Q: The target is a plastocyanin/azurin family copper-binding protein from unclassified Sorangiineae.

Target sequence: MKPLFRAASIAGIAFALTATACGKGTHEQNIASVGDTMAFDVTGFSVKTGTQVHLVLKNNGTTPAMTHNWVLVKPGTEAAVATAGMNAGQGAGYVQAGDGNIIAHTPLSAPGSTVEITFTAPAPGMYPYICTYPGHYQTMKGTMQVTP

Starting minibinder: QNITRELVEKMVEFVDEFGKLAEEAKKYATPEQKAEIDEFVKEHAEMMIFVMDVMSDKMPKEEFSGLMEAIMNNGLKILREALEEVKAEQ

A model of the two together, with the target as the first chain:
């Protein structure tokens, strides 16, 4: 029996690139917001540990409140990171400087804009990613799986 | 202050509709699904209050009202989808 409130993750599935790299290339990952909703279209993808990940976030929203980022966090820290980001404010891109629970994050992406980041996939594990714009993280989330 | 009469009126309408949808969905829900609906309602309300408390004086008026409306609309959408799902499982 599936939990009811994972349905937003299902609605956000647009595509997932096969994450198994042959060891040398950069993993290219495109993620977009779903219109003016608080959702990523890609709610899961997989990469091998140590792979360079080029993450591109396209914001398909149209209103200022549909401002987004992509914030990769340690497991179980989503709420704490989102709360700290909200308190840090818009000038900080809704990310608290020096937050040790953050592995990688994009800048804020305004409606219609695209942002990006390149980072190295961490140790094997399951890593949540969220949007930390106020009020978005509960439904605007996904998981990056890192394999050995 | 970014909490306007218009926003308050929309919030009152939201609370009424949100509560009605939750109660309707629970009529078709298993005990586990009822617990999930109750937890979602609680968490969504707490998140709305927290965002309002922290952000009401920290962003432009139109952005704040748009944010609160988006949060409310998202909650209604989720409960409408949950209602459809529990009814389909009958």
């Amino acid at each position: 029996m599936k939990p009811l409130f994972r349905a937003a993750s299902i609605a956000g599935i647009a595509f997932a690139l096969t994450a198994t790299a042959c060891g040398k290339g950069t993993h290219e990952q495109n993620i977009a917001s779903v219109g003016d909703t608080m959702a990523f279209d890609v709610t899961g993808f997989s990469v091998k540990t140590g792979t360079q990940v080029h993450l591109v976030l396209k914001n398909n929203g149209t209103t200022p409140a549909m401002t987004h980022n992509w914030v990769l966090v340690k497991p179980g820290t989503e709420a704490a990171v989102a709360t700290a980001g909200m308190n840090a404010g818009q000038g900080a891109g809704y990310v608290q400087a020096g937050d040790g629970n953050i592995i990688a994050h994009t800048p804020l992406s305004a409606p219609g804009s695209t942002v990006e980041i390149t980072f190295t996939a961490p140790a094997p594990g399951m890593y949540p990613y969220i949007c930390t714009y106020p009020g978005h993280y509960q439904t605007m989330k996904g998981t990056m799986q890192v394999t050995p | 202050q970014n909490i306007t009469r218009e926003l308050v009126e929309k919030m009152v309408e939201f609370v009424d509709e949100f509560g009605k949808l939750a109660e309707e969905a629970k009529k078709y829900a298993t005990p586990e699904q009822k617990a999930e609906i109750d937890e979602f309602v609680k968490e969504h309300a707490e998140m709305m209050i927290f965002v309002m408390d922290v952000m009401s004086d920290k962003m432009p008026k139109e952005e704040f009202s748009g944010l609160m409306e988006a949060i409310m609309n998202n909650g209604l959408k989720i409960l409408r989808e949950a209602l459809e799902e529990v009814k389909a499982e009958q």

A: All structures and binding effects discussed here are computed, not measured.

Q: The first step is E85V, in the binder's third helix, where Glu85 rests against target Leu4. What happens?

A: Predicted binding is unchanged, so the starting design remains the reference, the best so far on which each step builds. Valine makes no lasting target contact, suggesting that this touch on Leu4 is dispensable.

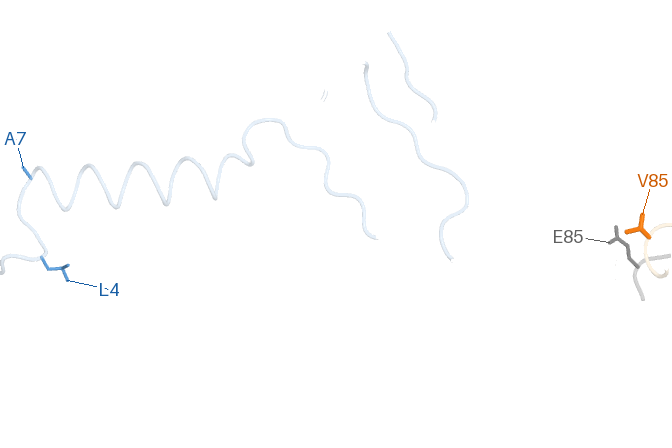
E85V, with the old side chain gray, the new one orange, and target Leu4 and Ala7 blue. These views use one predicted model apiece and draw its polar contacts as dashes; the discussion ignores those that don't recur across predictions.

Q: What about F40L with N74L? In helix 2, binder Phe40 meets target Phe5; in helix 3, binder Asn74 touches target Met38 and hydrogen-bonds to Thr139.

A: Predicted affinity falls sharply, and the pair is dropped. The binder can no longer be placed reliably on the target. Leucine's side chain cannot make asparagine's hydrogen bond, a possible cause, but the two substitutions are not separated.

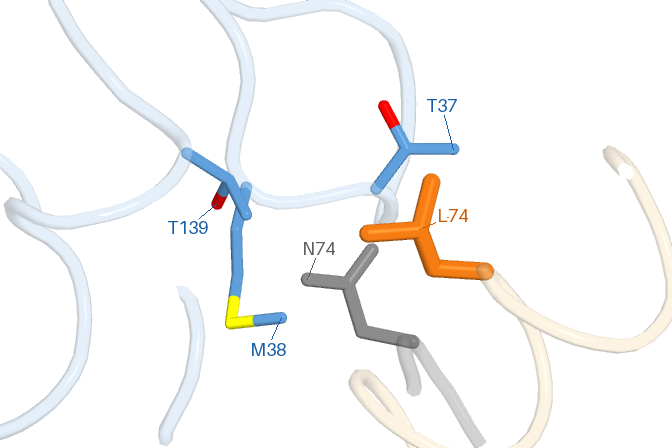
N74L beside target Thr37, Met38 and Thr139.

Q: T30D changes a binder loop residue that grazes target Met1. Does it matter?

A: Predicted affinity holds level, and the reference stays. Aspartate finds no steady partner, so that faint contact probably adds little.

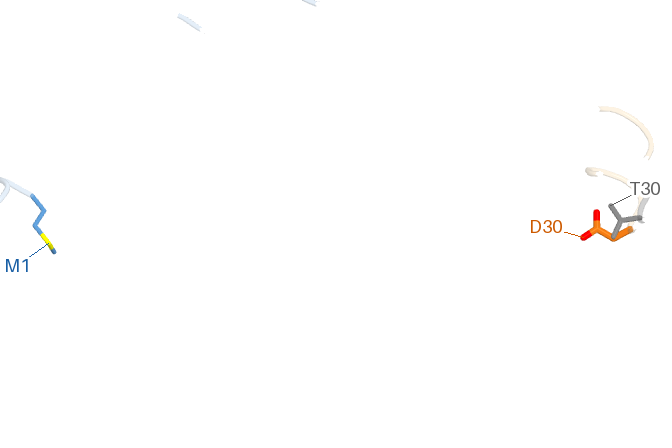
T30D near target Met1.

Q: And A70I, where the helix 3 alanine lightly touches target Met38 and Met66?

A: Predicted binding is greatly reduced, so alanine stays. Isoleucine does settle against both methionines, so the contacts alone don't explain the loss. Its branched bulk may disturb how the helix sits.

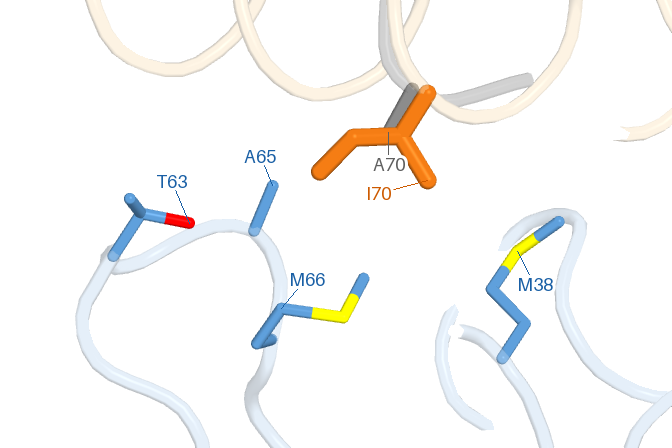
A70I among target Met38, Thr63, Ala65 and Met66.

Q: How do F40Y and V54I fare together? These helix 2 positions lie against target Phe5 and Met86, respectively.

A: Predicted binding is about the same, and neither is kept. Each new side chain retains its partner, as might be expected of conservative substitutions.

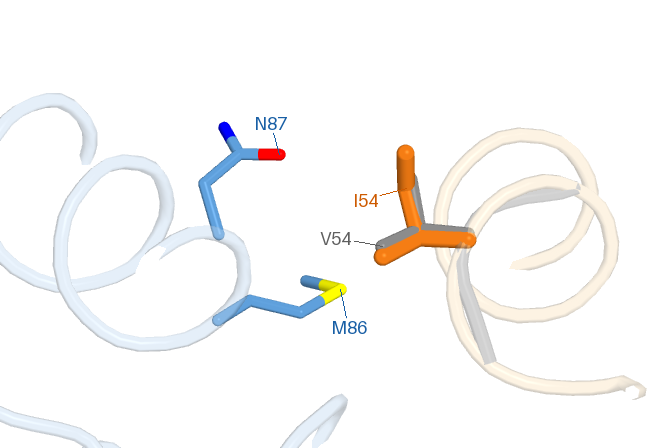
V54I beside target Met86 and Asn87.

Q: Next come M47T and L79Y. Binder Met47, in helix 2, contacts target Gly135 and Gln138, while binder Leu79, in helix 3, contacts target Phe5. What follows?

A: There is no clear change in predicted affinity, and the reference stands. Threonine still meets Gly135 and hydrogen-bonds to Gln138, while tyrosine loses hold of Phe5. The effects may be small or may cancel.

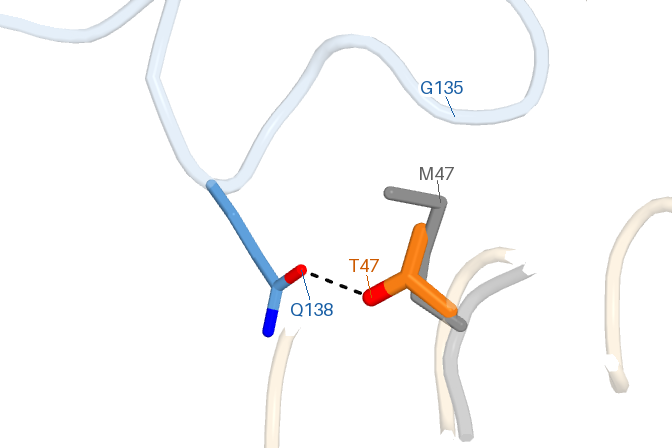
M47T with target Gly135 and Gln138.

Q: What if M47D comes with F50Q? Along helix 2, Met47 touches target Gly135 and Gln138, and binder Phe50 covers target Thr83 and Met86.

A: Predicted affinity rises, and this becomes the reference. Binder Asp47 touches and hydrogen-bonds to target Gln138, while binder Gln50 keeps only the Met86 contact. Polar side chains may suit this partly polar surface, though this step cannot credit either alone.

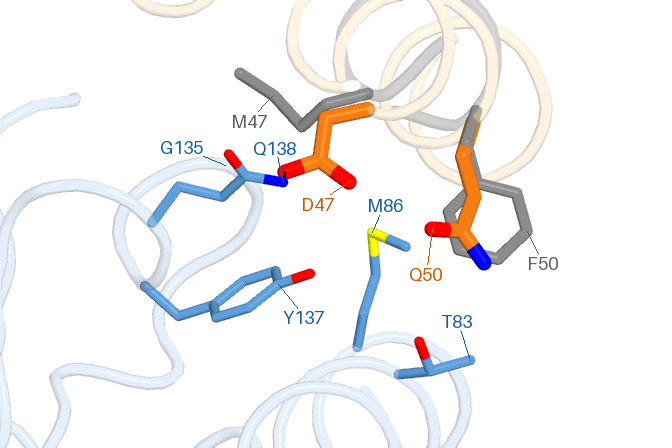
M47D and F50Q with target Thr83, Met86, Gly135, Tyr137 and Gln138.

Q: E43D shortens a helix 2 glutamate that brushes target Gln138. With what result?

A: Predicted binding is unchanged, and glutamate stays. Aspartate offers the same charge and the same marginal contact, which probably explains the tie.

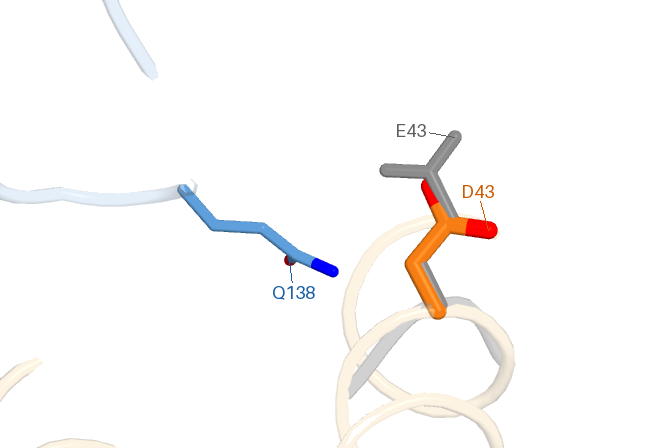
E43D near target Gln138.

Q: And H44Y, at a helix 2 histidine with no stable target contact?

A: Predicted binding is improved, and Tyr44 joins the reference. It lies against target Gln138, perhaps because its longer ring system reaches further. The interface also shifts: binder Ile71 gains target Gly135, and binder Ile78 gains target Thr139. Meanwhile binder Glu63 loses target Pro64 and its hydrogen bond to Tyr133, and binder Leu67 leaves target Pro134. The benefit may partly reflect this reseating.

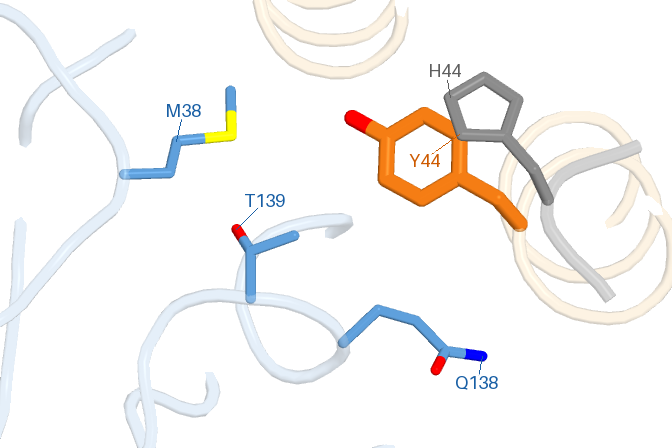
H44Y with target Met38, Gln138 and Thr139.

Q: Binder Phe40 now touches target Phe5 and Thr139. What does F40V do?

A: Predicted affinity hardly moves, and the reference is retained. Valine keeps Phe5 but not Thr139, so an aromatic ring seems unnecessary here.

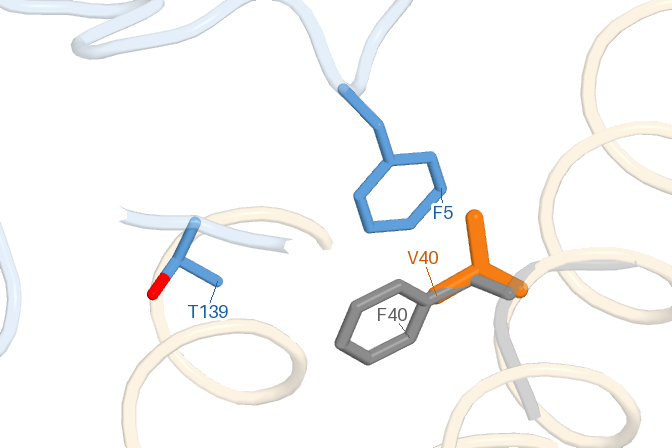
F40V beside target Phe5 and Thr139.

Q: D47M restores methionine where the binder's aspartate now meets target Tyr137 and Gln138. How does it compare?

A: The two are about equal in predicted binding, so Asp47 stays. Methionine touches both residues plus target Gly135. Elsewhere, binder Glu32 reaches target Met1, binder Val54 reaches target Asn87, and binder Gln50 hydrogen-bonds to target Thr83. The tie hints that F50Q drove the earlier paired gain, although Tyr44 has since changed the setting.

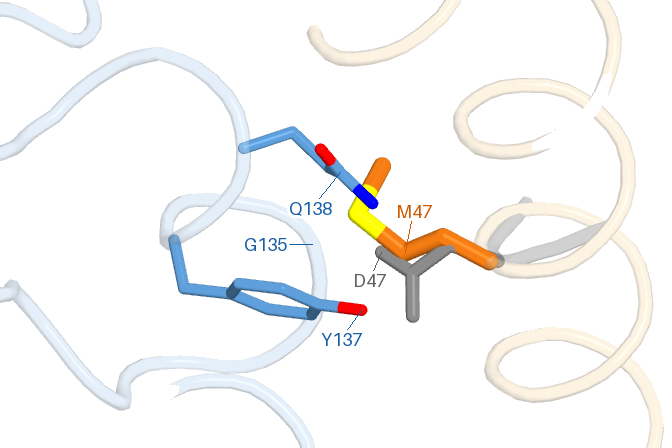
D47M with target Gly135, Tyr137 and Gln138.

Q: What about I71Y with L79Y in helix 3? Binder Ile71 sits against target Gly135, and binder Leu79 now only skims target Phe5.

A: Predicted affinity decreases, and both are discarded. Binder Tyr71 contacts target Met38 and Gly135, while binder Tyr79 has no steady partner. Binder Asp47 gains hydrogen bonds to target Tyr137 and Gln138, and binder Glu63 regains target Pro64, but binder Tyr44 loses Gln138. A ring at position 71 may push the interface into a less favorable arrangement.

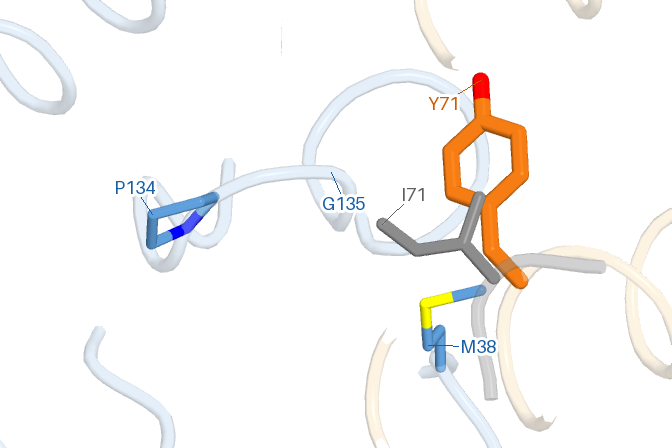
I71Y beside target Met38, Pro134 and Gly135.

Q: And I71F alone, replacing that same isoleucine against target Gly135?

A: Predicted binding is reduced, so isoleucine stays. Phenylalanine still touches Gly135, but the same contacts shift elsewhere, including the parting of binder Tyr44 from target Gln138. This supports the idea that an aromatic ring is too bulky here, despite the added hydrogen bonds.

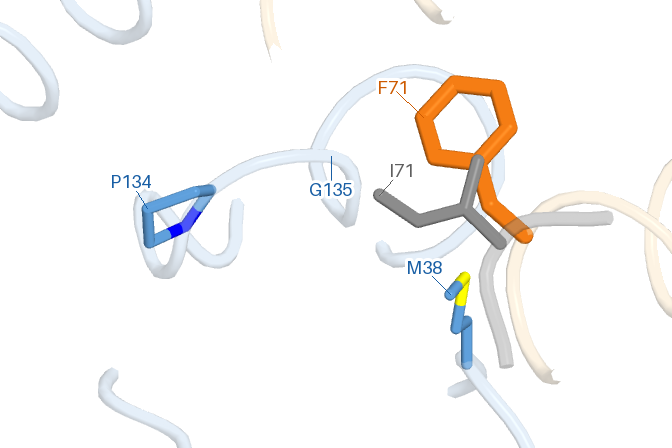
I71F beside target Met38, Pro134 and Gly135.

Q: G66A adds a methyl group where helix 3 just reaches target Ala65. What is the effect?

A: Predicted affinity is steady, and glycine is retained. The contact remains faint, and a hydrogen bond appearing between binder Gln50 and target Thr83 brings no evident benefit.

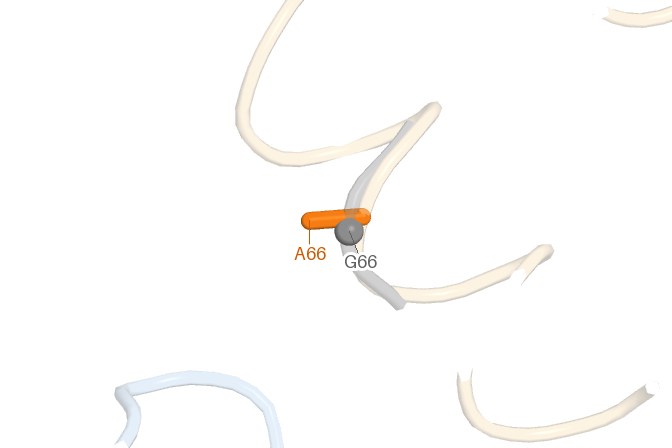
G66A, with no target residue close enough to be drawn.

Q: How about K20E, a charge reversal in helix 1 at a lysine without a lasting target contact?

A: It leaves predicted binding unchanged and is not adopted. Glutamate makes no steady contact either, probably because the position lies away from the interface.

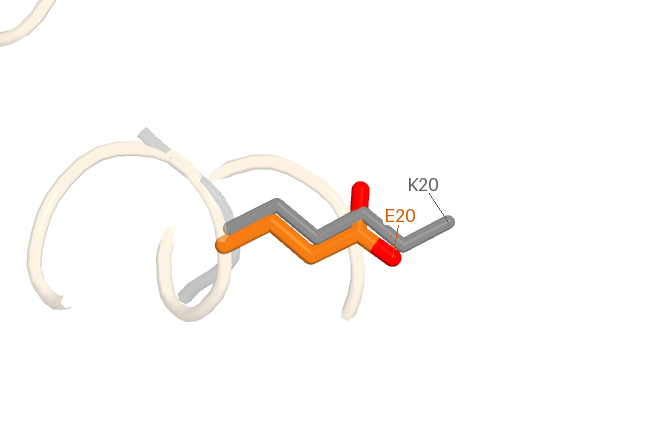
K20E, with no target residue near enough to show.

Q: Consider I37L with I78H. Binder Ile37, in helix 2, meets target Leu4 and Phe5; binder Ile78, in helix 3, meets target Phe5 and Thr139. What happens?

A: Predicted affinity stays about level, and both isoleucines remain. Leucine keeps only Phe5 and histidine only Thr139, suggesting some slack in the packing around the target's N-terminal segment.

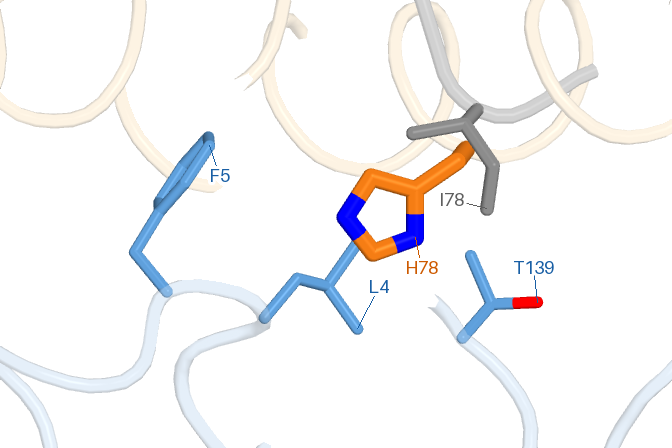
I78H with target Leu4, Phe5 and Thr139.

Q: And T30N with F40N? Binder Thr30 grazes target Met1, while binder Phe40 contacts target Phe5 and Thr139.

A: Predicted binding is much the same, and neither is carried forward. Binder Asn30 has no steady contact, and binder Asn40 moves to target Pro3 and Leu4. Such tolerance at position 40 points toward N74L as the cause of the earlier sharp fall, without proving it.

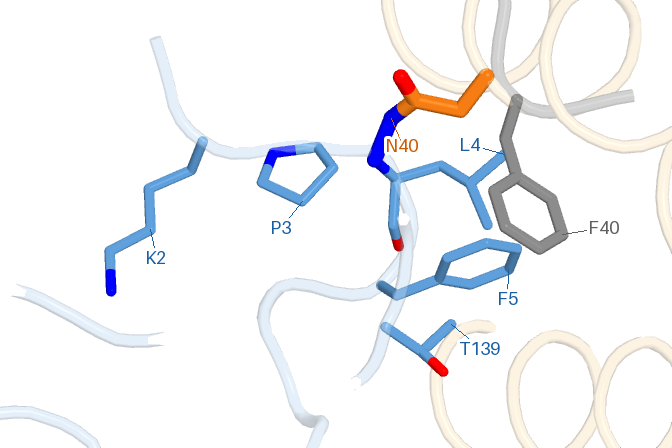
F40N among target Lys2, Pro3, Leu4, Phe5 and Thr139.

Q: Which design is best overall?

A: The one carrying M47D, F50Q and H44Y. Its predicted binding is greatly improved over the start, and its interface is modelled with confidence.

Final sequence: QNITRELVEKMVEFVDEFGKLAEEAKKYATPEQKAEIDEFVKEYAEDMIQVMDVMSDKMPKEEFSGLMEAIMNNGLKILREALEEVKAEQ

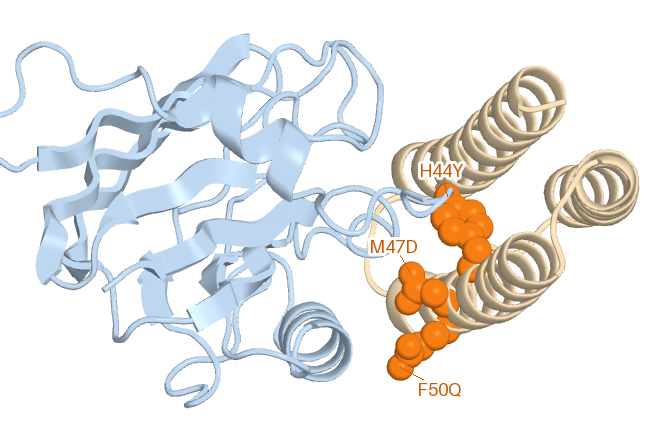
The final complex, with the target pale blue, the binder pale orange and side chains that differ from the start as orange spheres.

Q: So what does this target want from a binder?

A: The predictions favor a helix 2 with tyrosine at 44 against target Gln138 and, less certainly, glutamine at 50 against target Met86. Position 47 accepts aspartate or methionine. Binder Val51, Val54 and Met55 supply hydrophobic contacts to the target patch of Met86, Tyr94 and Pro134, though 51 and 55 are untested.

On helix 3, they favor a small residue at 70, isoleucine at 71 against target Gly135, and probably asparagine at 74, hydrogen-bonded to target Thr139. Binder positions 37, 40, 78 and 85, around target Leu4 and Phe5, appear more forgiving.

They disfavor isoleucine's bulk at 70, aromatic rings at 71, and leucines at 40 and 74 together. Extra contacts alone do not ensure that predicted affinity rises.